The target is a glycosyltransferase family 2 protein from Klebsiella.

Target sequence: MSERSSSALVSVVIPVHDAAEYISDTLSSILSQSLQDIEVIIIDDNSADDTLKLLQSFAANDSRIRLLNNSQNIGAGASRNMGLKIASGEYIIFLDDDDYADANMLKRMYDHAALLQADVLICRCQSLDLQTHSYAPMPWS

Starting minibinder sequence: MDYDFKLLIPMKKGGANVGTLGLSEEDAKYIIAIIKKELKEALEKNPDDEFAKKILKALADSPEDVSDEEVEKFMKRIKNN

All structures and outcomes here are computed predictions about the binding interface, not measurements.

## Trial 1: K6A, G15D, A58S

Predicted affinity falls with K6A, G15D and A58S, and the model cannot place the binder reliably. The binder's K6, on its first strand, forms a salt bridge to target D99 and lies against L95 and C125, while its G15 and A58 only graze the target. Losing the lysine is a plausible cause, though it is not tested alone.

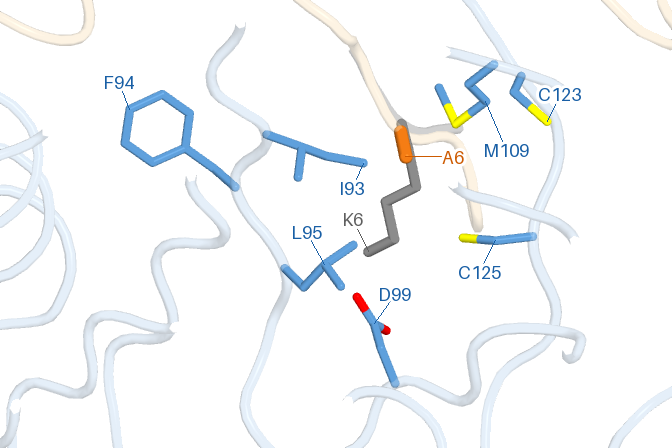
K6A near target L95, D99 and C125, with the old side chain gray, the new one orange and target residues blue. Only one of the repeated predictions is pictured each time, with dashes for its possible hydrogen bonds; the text goes by what most predictions agree on, which may be fewer bonds.

## Trial 2: M1R

M1R leaves predicted affinity about level. The binder's first residue goes from having no lasting contact to brushing target D96, apparently too little to matter. The starting design remains the parent sequence.

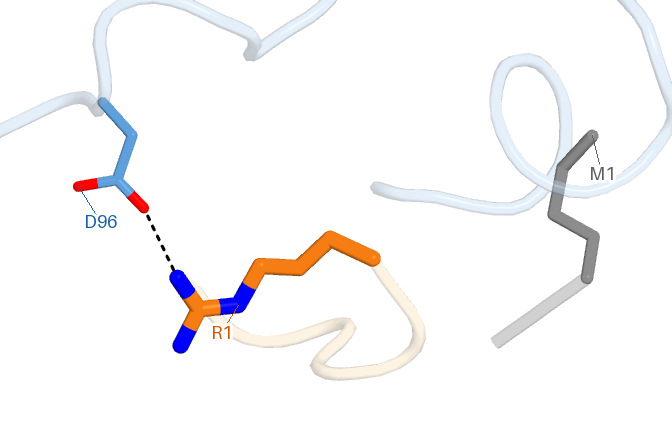
M1R beside target D96, with the old binder overlaid on the new pose.

## Trial 3: K54F

The calculation favors K54F. On the binder's second helix, lysine rests against target L84, whereas phenylalanine reaches both L84 and I92. A nonpolar side chain probably suits this greasy patch better than a charged one. K54F enters the parent sequence.

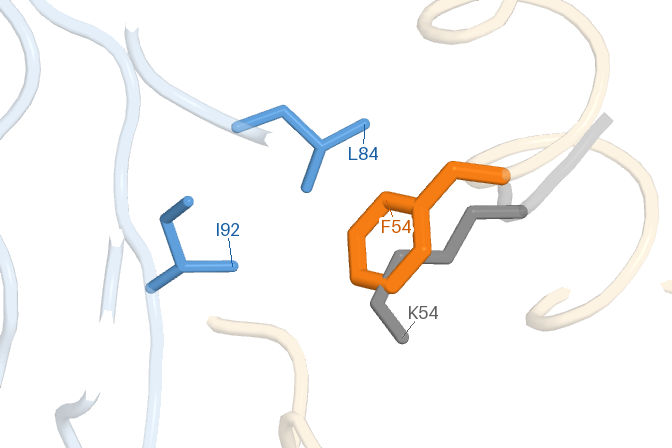
K54F with target L84 and I92.

## Trial 4: K6R, I9A, L21A

Combining K6R, I9A and L21A is expected to give a weaker binder. R6 keeps the salt bridge to target D99, and A9 keeps the backbone hydrogen bond to target I92. On the second strand, however, L21 touches target R108, M109, H112, L121, C123 and W140, and alanine retains only C123 from that group. This lost packing is the likeliest explanation, and none of the mutations is kept.

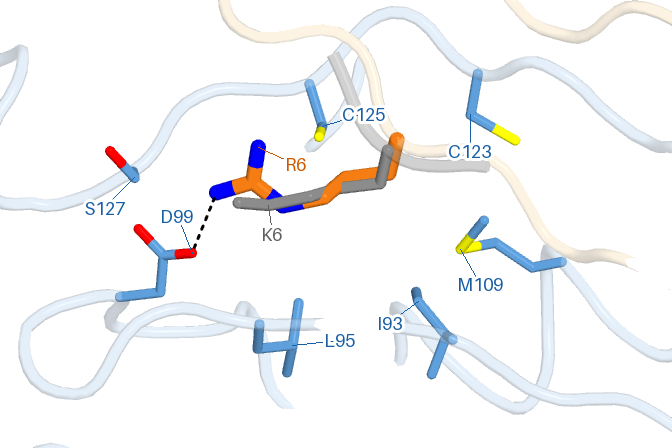
K6R among target I93, L95, D99, M109 and C125.

## Trial 5: L8V, N17V, F54T

With L8V, N17V and F54T, the design is far less likely to bind, by the model, which finds no dependable placement. In the parent sequence, L8 nestles against target V10, Y91 and M109, N17 hydrogen-bonds to target D119, and F54 covers target L84 and I92. Shrinking two hydrophobic side chains may be costly, but the effects cannot be separated.

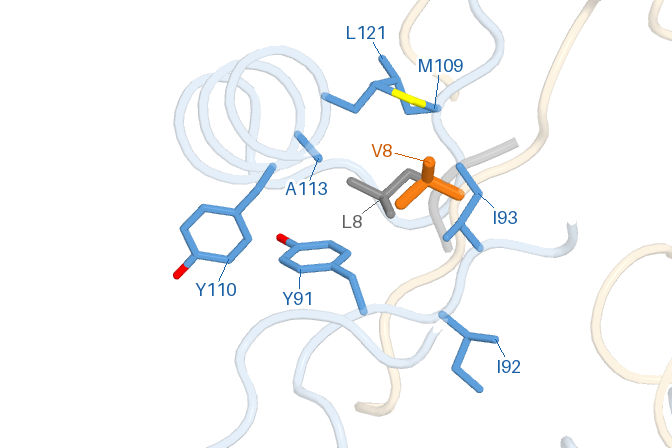
L8V near target Y91, M109 and L121.

## Trial 6: L21I

The calculation is indifferent to L21I. Isoleucine preserves the backbone bonds to target I122 and R124 and most of leucine's packing, although target W140 drops out of contact. Either bulky aliphatic residue seems to fit, and the parent sequence keeps leucine.

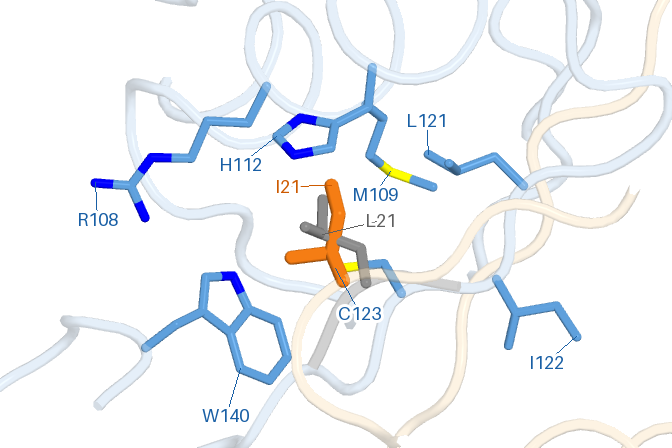
L21I among target R108, M109, H112 and W140.

## Trial 7: L7M, P10V, F51V

Predicted affinity rises with L7M, P10V and F51V. Binder position 7 trades target I122 for V120. Valine at binder position 10 has the backbone NH that proline lacks, and gains a backbone hydrogen bond with target D119. V51 adds target L84 to its contacts with R80 and F94, while the binder's D48 and E50 gain hydrogen bonds to target N81. Any of these could contribute, and all three mutations join the parent sequence.

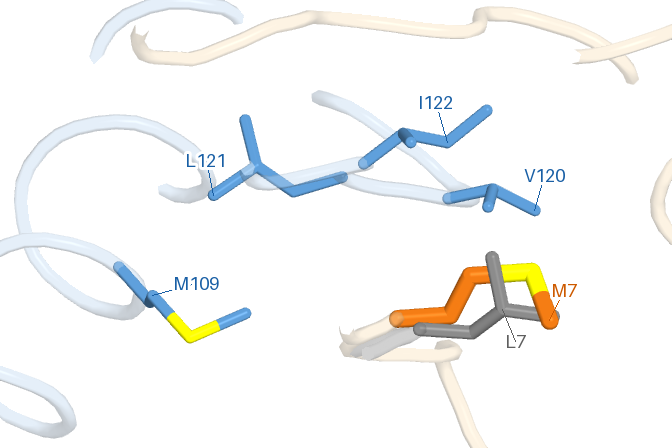
L7M beside target V120 and I122.

## Trial 8: L21R, D48I, L59Q

L21R, D48I and L59Q are strongly disfavored by the calculation, leaving the binder's position uncertain. L21R brings positive charge to a partly hydrophobic site beside target R108, and L59Q makes the helix contact with target V120 polar. Both look like poor matches, though D48I also alters a loop residue bonded to target N81.

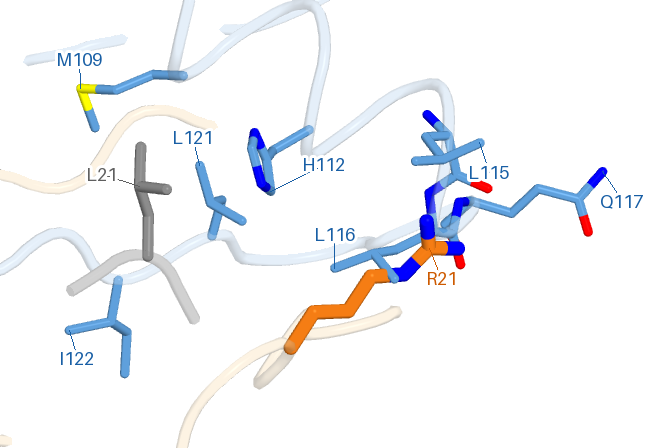
L21R near target M109, H112 and L121, with the variant overlaid on the earlier design's pose.

## Trial 9: N17Y, L21E, L23E

Predicted affinity falls steeply with N17Y, L21E and L23E, and no trustworthy complex emerges. The glutamates replace leucines that cover target M109, I122 and their neighbors, where burying charge is probably expensive. Tyrosine may also disturb the hydrogen bonds that the binder's N17 makes to the target backbone at L116 and Q117.

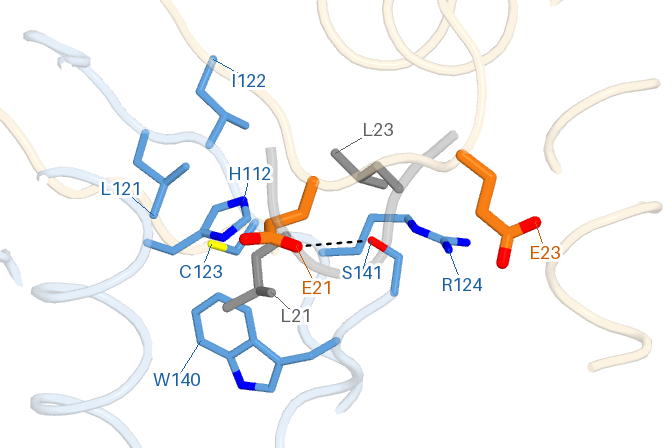
L21E and L23E with target H112, I122 and R124.

## Trial 10: L23M, E50V, I78E

A design carrying L23M, E50V and I78E is less likely to bind, by the model. M23 retains contact with target I122 and R124 and adds C123. But the binder's hydrogen bonds from positions 48 and 50 to target N81 disappear, as does the one from position 78 to target R124. These losses may outweigh the gains, which include a salt bridge from binder D27 to target R124.

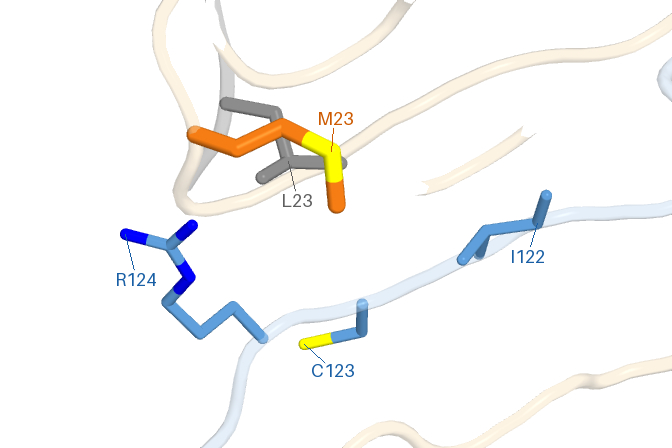
L23M against target I122, C123 and R124.

## Trial 11: D49E

D49E makes no appreciable difference to predicted affinity. Aspartate in this binder loop only skims target N81, and glutamate, with the same charge, skims G77 and N81. The parent sequence is still the one from trial 7.

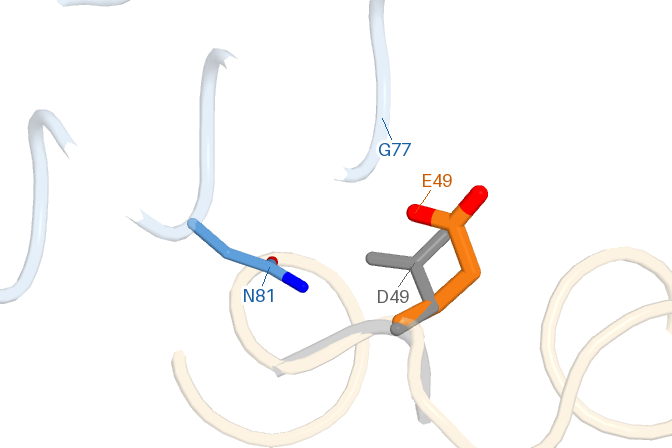
D49E near target G77 and N81.

## Trial 12: F54I

The F54I variant is expected to bind about as well as the parent sequence. Isoleucine holds on to target L84 but loses I92, while the binder's I9 picks up target F94. Hydrophobic character may therefore matter more here than an aromatic ring. F54 stays.

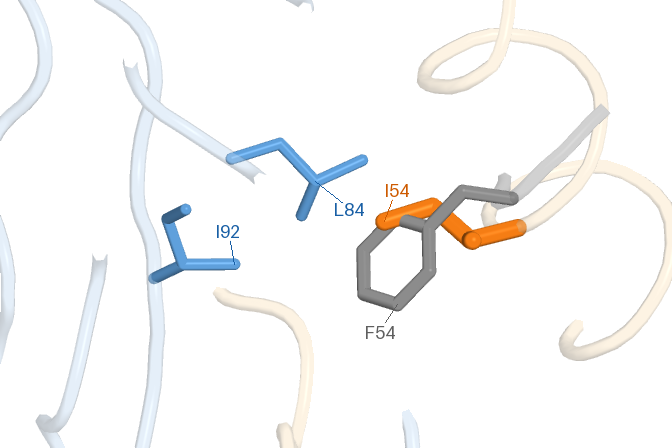
F54I with target L84 and I92.

## Trial 13: D4Q, L21E, L59G

D4Q, L21E and L59G together are expected to make a much weaker binder. Q4 removes a negative charge close to target D99, which ought to ease repulsion. However, E21 loses contact with target R108 and M109 despite keeping its backbone bonds, and G59 scarcely reaches target V120. Lost hydrophobic packing probably overwhelms any electrostatic relief.

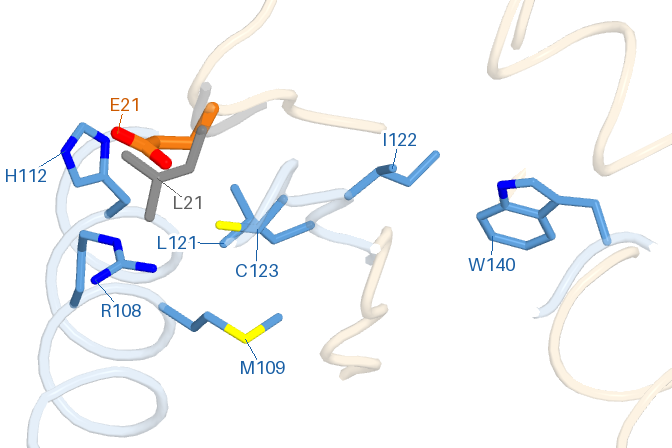
L21E among target R108, M109, H112 and C123.

## Trial 14: L23S

L23S lowers predicted affinity. Leucine, in the loop after the binder's second strand, leans on target I122 and R124, while serine makes no persistent contact. The binder's I32 also loses target I122. Although binder F5 and K6 gain contacts, this lone mutation suggests that nonpolar bulk matters at position 23, and leucine stays.

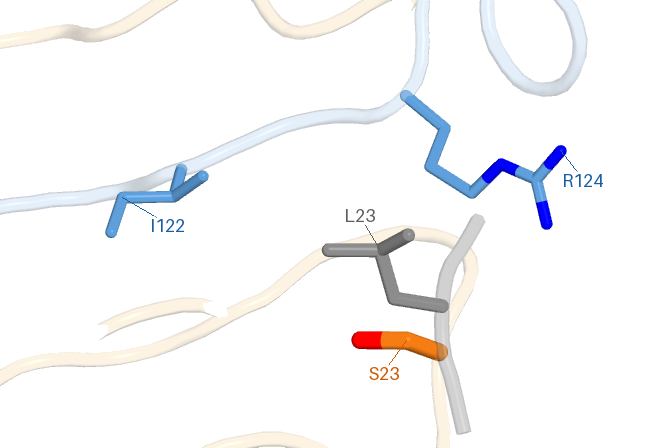
L23S beside target I122 and R124.

## Trial 15: K6R, M7L, L21I

With K6R, M7L and L21I, the design is more likely to bind, by the model. R6 maintains the salt bridge to target D99 while exchanging L95 and M109 for M105. The restored L7 returns from target V120 to I122, and I21 adds target L121 and W140. Since L21I alone is neutral in an earlier parent sequence, the gain may come from the other mutations or from the combination. All three are carried forward.

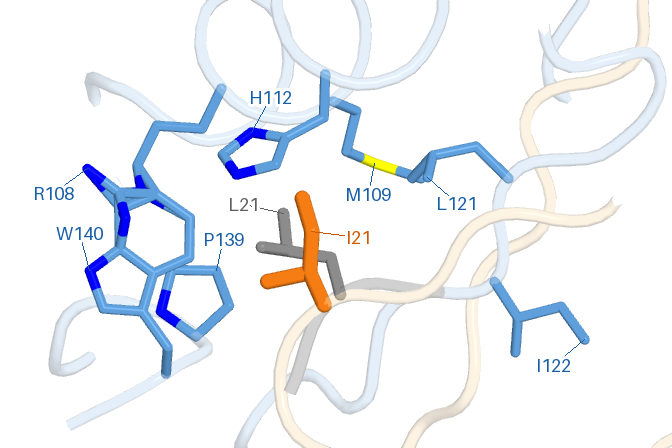
L21I with target M109, H112, L121 and W140.

## Trial 16: F5I, R6L, G14L

The calculation heavily disfavors F5I, R6L and G14L, and cannot settle on a bound arrangement. Leucine cannot reproduce R6's salt bridge to target D99, and F5I removes the ring lying against target R124. G14L may strain a binder loop that hydrogen-bonds to target D119. Each could share the blame, and the parent sequence stands.

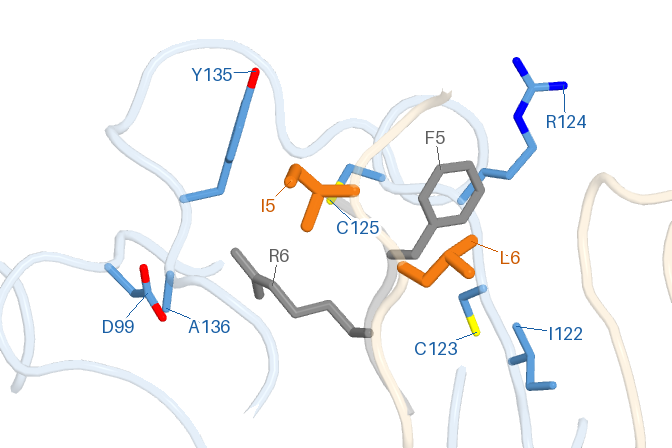
R6L and F5I near target D99, R124 and C125.

## What this target wants

The best design comes from trial 15. It differs from the start by K6R, P10V, L21I, F51V and K54F, and is expected to be a far stronger binder, with a confidently modelled interface.

Final sequence: MDYDFRLLIVMKKGGANVGTIGLSEEDAKYIIAIIKKELKEALEKNPDDEVAKFILKALADSPEDVSDEEVEKFMKRIKNN

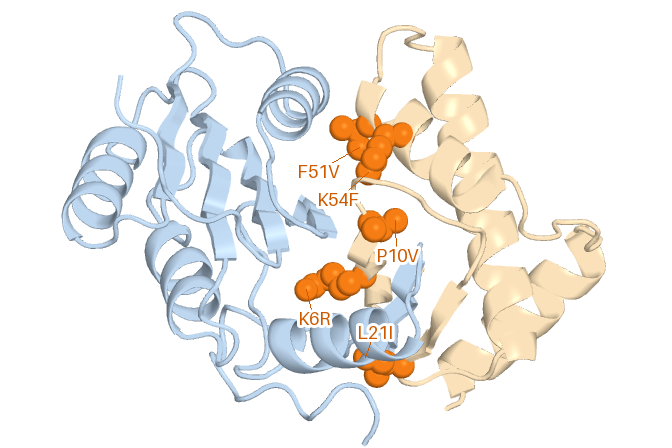
The final complex, with the target pale blue, the binder pale orange and side chains that differ from the start as orange spheres.

The predictions favor a binder whose two strands form backbone hydrogen bonds with target I92 and the stretch from D119 to C125. Valine in place of proline at binder position 10 fits that pattern. At binder position 6, a long, positive lysine or arginine pairs with target D99.

Around those strands, the model prefers hydrophobic binder side chains: leucine or isoleucine at 21 against target M109 and H112, leucine at 23 against target I122, and phenylalanine or isoleucine at 54 against target L84. The binder's L8 and L59 also look worth keeping, as do its hydrogen bonds to target N81 and D119, though that evidence comes from combined mutations.

Serine at binder position 23 is disfavored on its own. The combined trials also argue against charge or alanine at 21, losing the positive charge at 6, and small or polar replacements at 8, 54 and 59.